The starting design was an antibody Fv set against a largely helical face of a ParB/RepB/Spo0J family partition protein from Lachnospiraceae.

Target sequence: MINENLMCPSAHNEPGTGSVLVKLEELHSFKEHPFKVERNQELFELRRSIEQEGILVPLLVRKNPYGDGYEIIAGHRRKEAALWAGLENAPVMIRELNNEQAIIAMVDSVRP

Starting heavy and light sequences: VH: QVQLQESGPGLVAPSQSLSITCTVSGFSLTSAIINWVRQPPGKGLEWLGMILVNGSTYYNSALKSRLSISKDNSKSQVFLKMNSLHTDDTARYYCARSILSGFDYWGQGTTVTVSS VL: DIVLTQSPASLSASVGETVTITCRASGNIGDALAWYQQKQGKSPQLLVYYADKLADGVPSRFSGSGSGTQYSLKINSLQPDDFGSYYCQHDFSDPETFGGGTKLEIK

Backbone model:
């Protein structure tokens, strides 16, 4: 039997890899192209999955170039569902990206 | 001990603005969602909106153009502002904390009367 | 917007009776339904969340059931302290909405 309350992503502080937990209040939407995430059936189902299993795929972020915290490159829906689920923290992968690289990474994350 | 307490103006003239403060204790606003709900006299409950742990807000679509919710985590306060008041906005206004699928703690509410 | 329709709008019952209040949603709400009790002059109090989970401190004579669009609150062995208004509420999608309420009066 798997204890769902212990479902946290493994954080490995290996060089150049691993996810870390950050507070959701430190995560900011991608400023150049703000996303609208609606609280609808699709997001509710993600919220329920997060309540039961946690966030299994870390968000992709960079240090926020406009202030404190981090800017989300990929995972805006996961952030919103986690907030709605009442989580305080989320697992992230921090990448060092300049503005051009971040835009490219964000565009690639939303391609079909 | 979790507590929420609303403080508001009581009587407000039509067309003016309403400001209500919800002061919380026994928990941190960095780990909790706060909702606003109102109840006109003798009528049911109407959800107004919410503010998430990160400060993101969601509003009842019928009222969205007139509502603003904000908070100050360090003061343990959540703020509701409503513009362009009508007499139909007369109600008891509550703040409430969310758990999973429900509001587990409510303030005692503050009555706002919109009248000339 | 999802509309929650409660029935009956009002109900009279005697102490010791069992009563059932229903809440019908205009669309599927995925068991994201809560029940509240509001005594006259007081704030609402959470009874049930996620359709059938009892909130802390709520007597086991209260129970919720249902799925999809049809939900019920049952009160076994009605006590004098149970009279008041009862509301259902969903948080499945925006906007979160409440039912119109059911007033329970004790004969």
């Amino acid at each position: 039997m798997i204890n769902e309350n212990l479902m946290c992503p493994s954080a490995h502080n290996e060089p150049g890899t691993g996810s870390v937990l950050v507070k959701l209040e430190e995560l900011h939407s991608f400023k150049e192209h703000p996303f609208k995430v609606e609280r609808n059936q699709e997001l509710f189902e993600l919220r329920r999955s997060i309540e039961q299993e946690g966030i299994l795929v870390p968000l992709l972020v960079r240090k926020n170039p406009y202030g404190d915290g981090y800017e989300i490159i990929a995972g805006h829906r996961r952030k919103e569902a986690a907030l709605w689920a009442g989580l305080e923290n989320a697992p992230v992968m921090i990448r060092e990206l300049n503005n051009e690289q971040a835009i490219i990474a964000m565009v690639d994350s939303v391609r079909p | 001990q979790v507590q929420l307490q609303e403080s508001g103006p009581g009587l407000v003239a039509p067309s003016q603005s309403l400001s209500i403060t919800c002061t919380v204790s026994g928990f941190s606003l960095t780990s909790a969602i706060i909702n606003w709900v109102r109840q006109p006299p003798g009528k049911g409950l109407e959800w107004l909106g919410m503010i998430l742990v990160n400060g993101s807000t969601y509003y009842n679509s019928a009222l969205k153009s007139r509502l603003s919710i904000s908070k100050d985590n360090s003061k343990s306060q959540v703020f509701l502002k409503m513009n362009s008041l009508h007499t139909d906005d007369t109600a008891r206004y509550y703040c409430a904390r969310s758990i999973l699928s429900g509001f587990d703690y409510w303030g005692q509410g503050t009555t706002v009367t919109v009248s000339s | 917007d999802i509309v929650l329709t409660q029935s009956p709008a009002s109900l009279s019952a005697s102490v010791g009776e069992t009563v059932t209040i229903t809440c019908r949603a205009s669309g599927n709400i995925g068991d994201a339904l809560a029940w509240y009790q509001q005594k006259q002059g007081k704030s609402p109090q959470l009874l049930v969340y996620y359709a059938d989970k009892l909130a802390d401190g709520v007597p086991s004579r209260f129970s919720g059931s249902g799925s999809g669009t049809q939900y019920s609150l049952k009160i076994n062995s009605l006590q004098p302290d149970d009279f008041g208004s009862y509301y259902c509420q969903h948080d499945f999608s925006d906007p979160e909405t409440f039912g119109g309420g059911t007033k329970l009066e004790i004969k």

Residues are numbered sequentially along each chain, not by an antibody scheme. All structures and outcomes here were computed, with each swap's effect inferred from a predicted complex rather than measured.

The light chain supplied the salt bridges, Asp94 and Glu96 to target Arg39 and Asp91 to target Arg47. Light Ala32, Tyr50 and Phe92 gathered around target Phe44, and Tyr50 also hydrogen-bonded to target Arg47 and Glu51. Heavy Ile33 rested on target Trp84, heavy Leu52 and Asn54 on target Leu83, and heavy Leu100 on target Glu51. Each new design was built on, and compared with, the best so far, called the incumbent.

The first design combined heavy Thr30→Ile, light Phe92→Leu and light Asp94→Tyr, and the predicted effect was strongly negative. Heavy Thr30 had only grazed the target, while light Phe92 had lain against target Gln41 and Phe44. Light Asp94 had held target Arg39 through a salt bridge and a backbone hydrogen bond. The variant could not be placed reliably. Losing that charge pair is a plausible cause, though the three swaps cannot be separated.

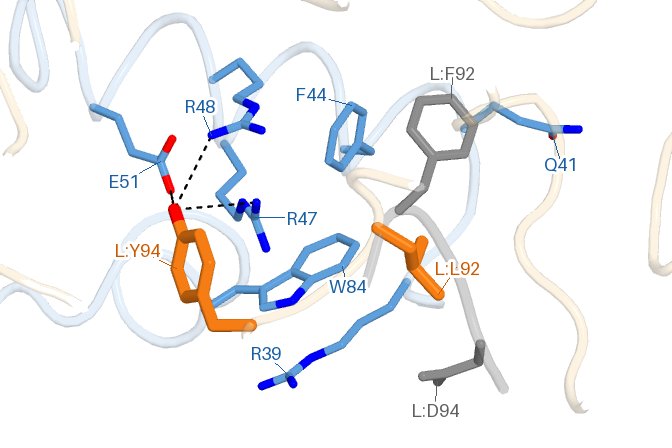
Light Phe92→Leu and Asp94→Tyr with target residues including Arg39, Gln41 and Phe44, with old side chains in gray, new ones in orange and the target's in blue. Dashes in these pictures mark polar contacts in a single prediction; the discussion ignores those that don't recur across predictions.

Light Pro95→Glu was predicted to impair binding. The proline had made no lasting contact, yet its replacement left no trustworthy model of the complex. Proline restricts the backbone, so it may have shaped CDR-L3 to present the flanking Asp94 and Glu96 to target Arg39.

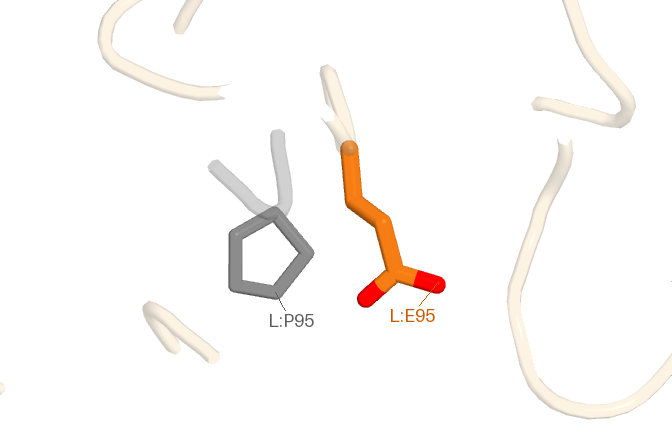
Light Pro95→Glu, with no target residue near enough to draw.

Heavy Ile99→His together with heavy Phe103→Arg was predicted to be beneficial. Neither CDR-H3 position had engaged the target steadily, and afterward only His99 brushed target Glu4. However, the whole pose shifted. Light Asp31 gained a salt bridge to target Arg48, heavy Ser31 met target Glu88, and heavy Ile33 moved from target Trp84 to Gly86. Light Tyr50 and the heavy Leu100 backbone lost their hydrogen bonds to target Arg47. The benefit was probably indirect and cannot be assigned to either swap. Both were carried forward in the new incumbent.

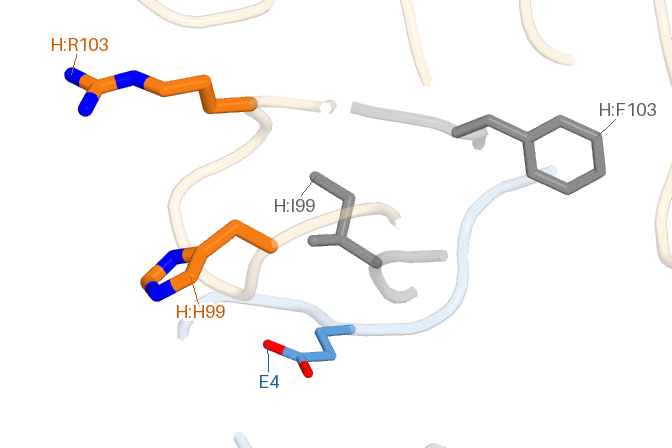
Heavy Ile99→His and Phe103→Arg with target Glu4, the old binder overlaid on the new pose.

Heavy Leu100→Lys, light Ala34→Pro and light Tyr50→Met were jointly predicted to be highly deleterious. Light Tyr50 had leaned on target Arg48 and hydrogen-bonded to Glu51, heavy Leu100 had skimmed target Asn5 and Leu6, and light Ala34 had no consistent contact. No dependable arrangement emerged for the variant. Methionine lacks tyrosine's hydroxyl, and proline could distort the light chain's backbone, so there were several suspects.

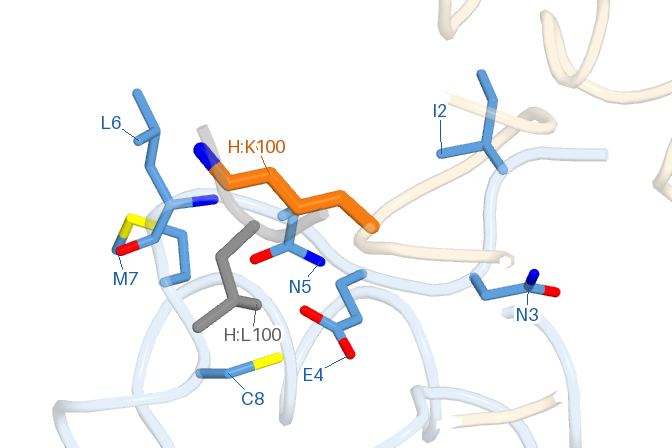
Heavy Leu100→Lys near target Asn5 and Leu6, the variant overlaid on the earlier design's pose.

For light Phe92→Leu on its own, the predicted effect was positive. Leucine kept the ring's contacts with target Gln41 and Phe44. Light Tyr50 regained its hydrogen bond to target Arg47 as the light Asp91 backbone lost its own, and heavy Thr30 and Ile33 eased away from target Glu25 and Gly86, respectively. A smaller, more flexible hydrophobe may fit better beside target Phe44. This design became the incumbent, and it suggests that the other swaps caused the first design's setback.

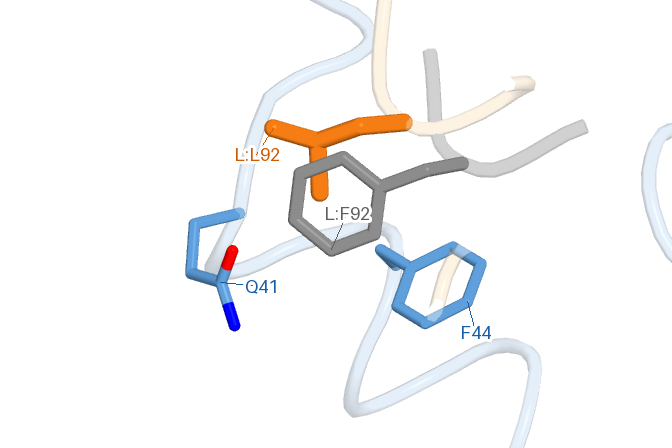
Light Phe92→Leu beside target Gln41 and Phe44.

A design with heavy Ile33→Tyr, heavy Ser101→Glu and light Leu92→Val was predicted to impair binding severely. Heavy Tyr33 traded isoleucine's nonpolar contact with target Trp84 for a hydrogen bond to its backbone and a contact with Gly86. Heavy Glu101 bonded to the backbone of target Met1, where serine had just grazed Ile2. Light Val92 still met target Gln41 and Phe44. These contacts single out no culprit, but they show that new hydrogen bonds need not improve a prediction.

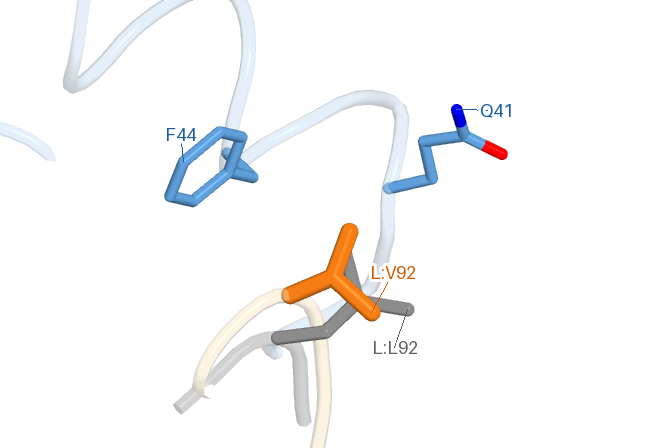
Light Leu92→Val beside target Gln41 and Phe44.

Light Asp31→Val was predicted to be neutral, leaving the incumbent in place. The salt bridge to target Arg48 gave way to simple contact with the same residue, and light Tyr50 lost its hydrogen bond to target Arg47. Arginine offers a hydrocarbon stem as well as a charged tip, so nonpolar packing may have compensated for the lost charge pair.

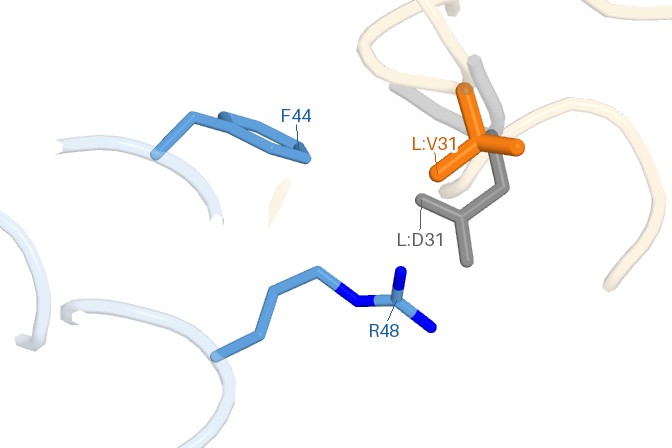
Light Asp31→Val with target Phe44 and Arg48.

Pairing heavy Thr30→Ser with light Asp31→Val also left predicted binding essentially unchanged. Valine again lay against target Arg48. Heavy Thr30 had been at the fringe of target Glu25 and Glu88, and serine stayed marginally in touch with Glu88 alone. The threonine's methyl group apparently mattered little, and neither swap was kept.

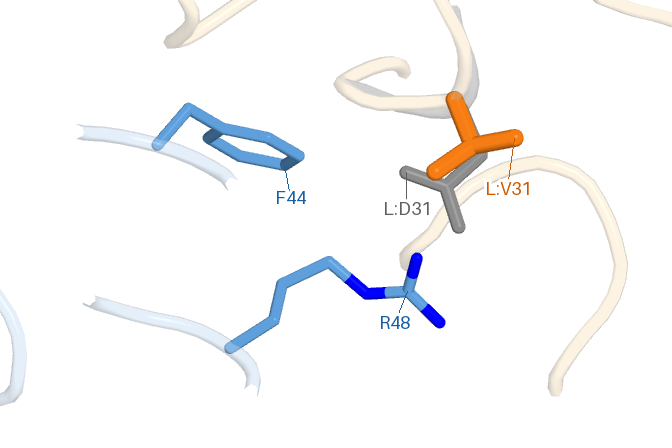
Light Asp31→Val, from the paired design, near target Phe44 and Arg48.

The predicted effect of heavy Ser31→Pro with light Leu92→Phe was negative. Proline settled against target Glu88, which serine had scarcely reached. The restored phenylalanine met target Gln41 and Phe44, and the light Asp91 backbone bonded to target Arg47 again. Undoing a favorable swap could account for the decline, so proline's own effect remained unknown.

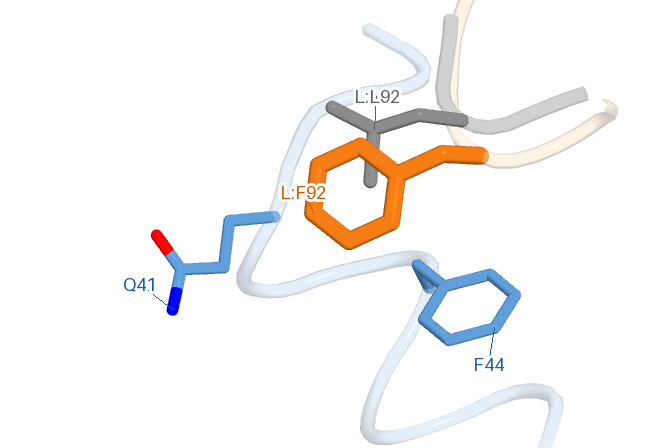
Light Leu92→Phe next to target Gln41 and Phe44.

Heavy Ile33→Phe, heavy Leu52→Ser and light Asp91→Ser came with a large predicted loss in binding. The original residues had respectively touched target Trp84, covered target Leu83 and formed a salt bridge with target Arg47. The variant had no credible placement. A bulkier ring, a lost hydrophobe or a missing charge could each have been responsible.

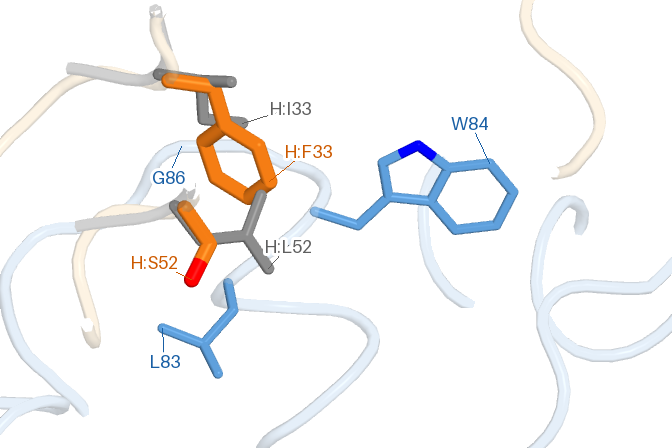
Heavy Ile33→Phe and Leu52→Ser near target Leu83, Trp84 and Gly86, the variant overlaid on the earlier design's pose.

Heavy Asn54→Leu alone was predicted to be strongly deleterious. Both side chains lay against target Glu25 and Leu83, so the contacts do not explain the drop. Asparagine readily adopts turn conformations that leucine disfavors, and it may have supported the tip of CDR-H2. Its polar amide may also be a better neighbor for the target's glutamate.

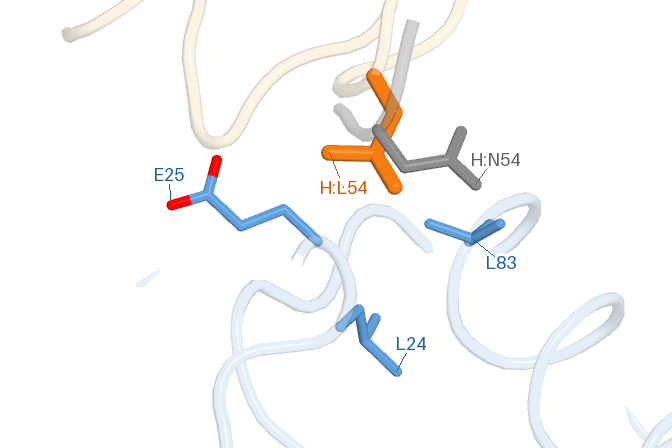
Heavy Asn54→Leu with target Leu24, Glu25 and Leu83.

With heavy Met50→Trp, predicted binding weakened. Methionine had made only glancing contact with target Arg39, whereas tryptophan pressed against target Trp84. Heavy Ile33 picked up target Gly86, and light Tyr50 lost its hydrogen bond to target Arg47. The large, rigid ring may have nudged the Fv into a poorer fit despite adding an aromatic contact.

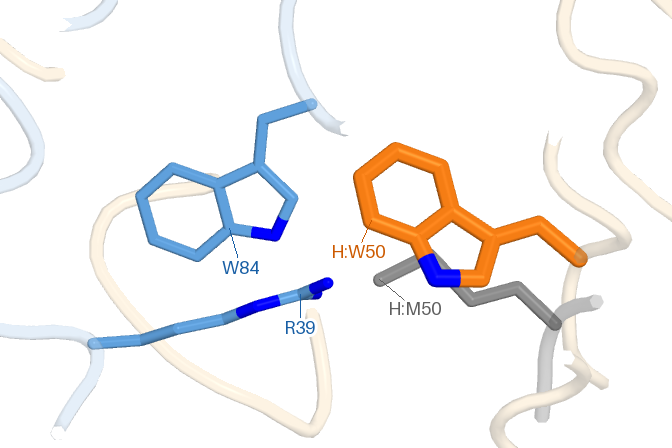
Heavy Met50→Trp with target Arg39 and Trp84.

Heavy Val53→Ile was predicted to be deleterious. Valine had sat loosely near target Glu25, Leu83 and Leu87, while isoleucine made firmer contact with Leu83. That gives no clear reason for a decline, although this part of CDR-H2 may have little room for an extra carbon.

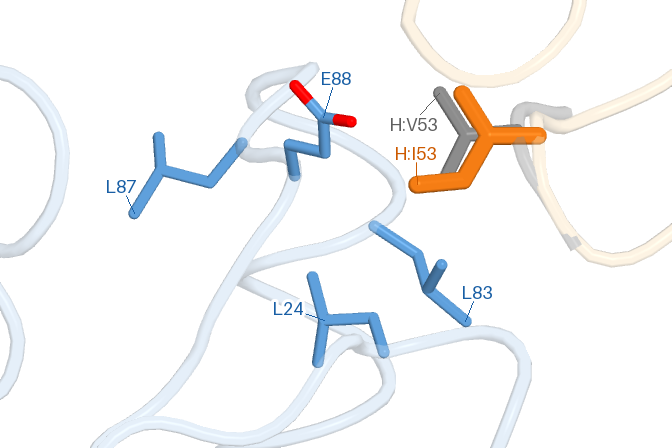
Heavy Val53→Ile among target Leu24, Leu83, Leu87 and Glu88.

The combination of heavy Leu29→Arg, heavy Ile33→Leu and light Asp31→Val was predicted to improve binding. Heavy Arg29 just reached target Glu88 from a position that had made no regular contact, and heavy Leu33 kept the contact with target Trp84. Light Val31 gave up the salt bridge but lay against both target Phe44 and Arg48, while light Tyr50 lost its bond to target Arg47. Since the valine alone had been neutral, the gain probably involved one or both heavy swaps, perhaps through charge attraction or a better fit at Trp84. All three entered the new incumbent.

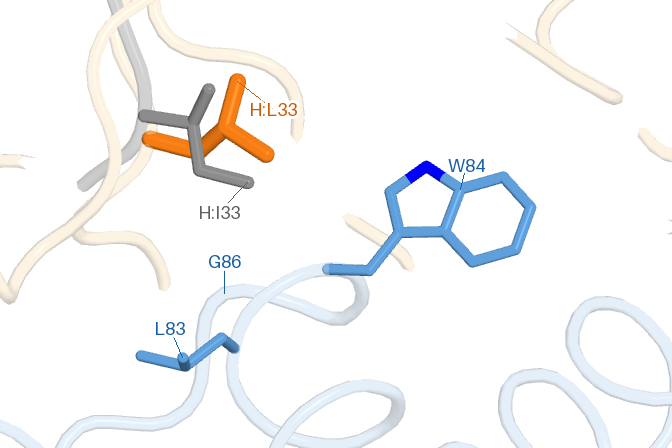
Heavy Ile33→Leu near target Leu83, Trp84 and Gly86.

Heavy Leu100→Arg made no appreciable difference to predicted binding and was not adopted. Leucine had touched target Glu51 and Ala85. Arginine kept only the Glu51 contact and formed no salt bridge, while heavy Met50, Leu52 and Tyr58 closed in on target Trp84. Gains and losses may have balanced, and a nearby opposite charge did not guarantee an ion pair.

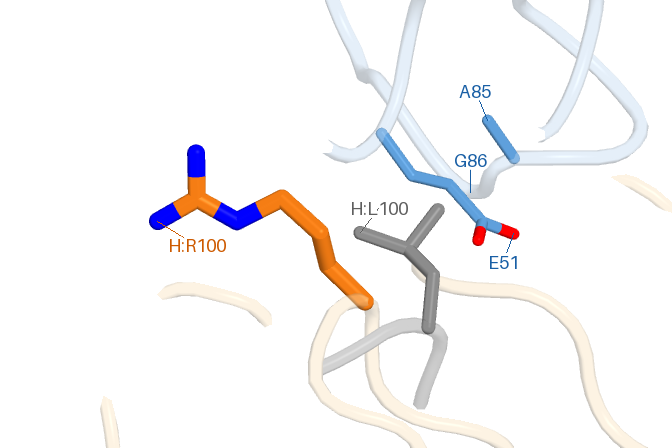
Heavy Leu100→Arg with target Glu51, Ala85 and Gly86.

Light Tyr50→Met by itself had a negative predicted effect. Tyrosine had rested against target Phe44 and Arg48 and hydrogen-bonded to Glu51. Methionine retained only Arg48, and light Val31 also lost touch with target Phe44. Tyrosine probably suits this spot because its ring covers nonpolar surface while its hydroxyl reaches the acid.

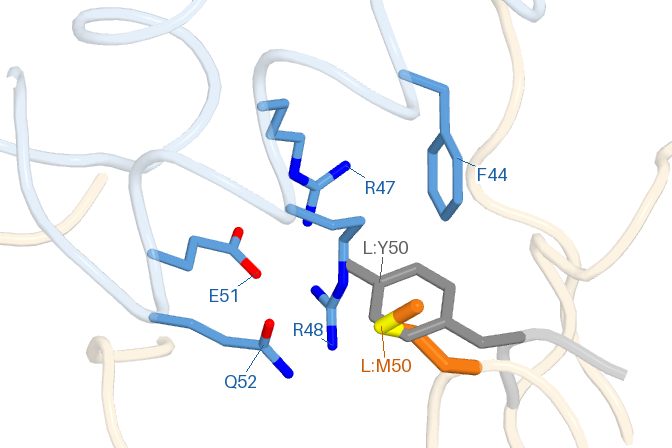
Light Tyr50→Met with target Phe44, Arg47, Arg48 and Glu51.

The best design overall therefore carried heavy Leu29→Arg, Ile33→Leu, Ile99→His and Phe103→Arg, with light Asp31→Val and Phe92→Leu. It was predicted to bind far better than the start, although its modelled interface was only moderately confident.

Final heavy and light sequences: VH: QVQLQESGPGLVAPSQSLSITCTVSGFSRTSALINWVRQPPGKGLEWLGMILVNGSTYYNSALKSRLSISKDNSKSQVFLKMNSLHTDDTARYYCARSHLSGRDYWGQGTTVTVSS VL: DIVLTQSPASLSASVGETVTITCRASGNIGVALAWYQQKQGKSPQLLVYYADKLADGVPSRFSGSGSGTQYSLKINSLQPDDFGSYYCQHDLSDPETFGGGTKLEIK

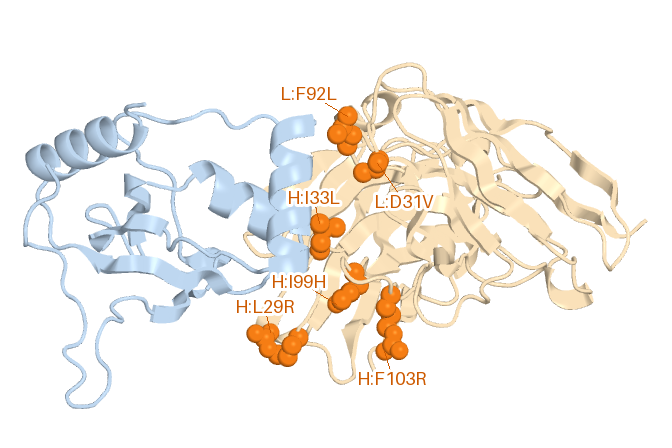
The whole final complex, with the target in pale blue, the binder in pale orange and side chains changed from the start as orange spheres.

For this target, the predictions favor a nonpolar cluster around its Phe44, made from light Val31, Ala32, Tyr50 and Leu92. Leucine is preferred over phenylalanine at light 92, and tyrosine over methionine at light 50, where it also bonds to target Glu51. Light 31 accepts aspartate or valine. The acids at light 91, 94 and 96 appear worth keeping opposite target Arg47 and Arg39, though none was changed in isolation.

On the heavy chain, the predictions favor an aliphatic residue at 33 against target Trp84 and asparagine at 54 beside target Glu25 and Leu83, with leucine or arginine tolerated at 100. Heavy Arg29, His99 and Arg103 belong in the design too, although their individual contributions are unresolved. The predictions argue against added bulk at heavy 50 or 53, leucine at heavy 54 and glutamate in place of light Pro95. Aromatics at heavy 33 also warrant caution, having appeared only in combinations predicted to bind much worse.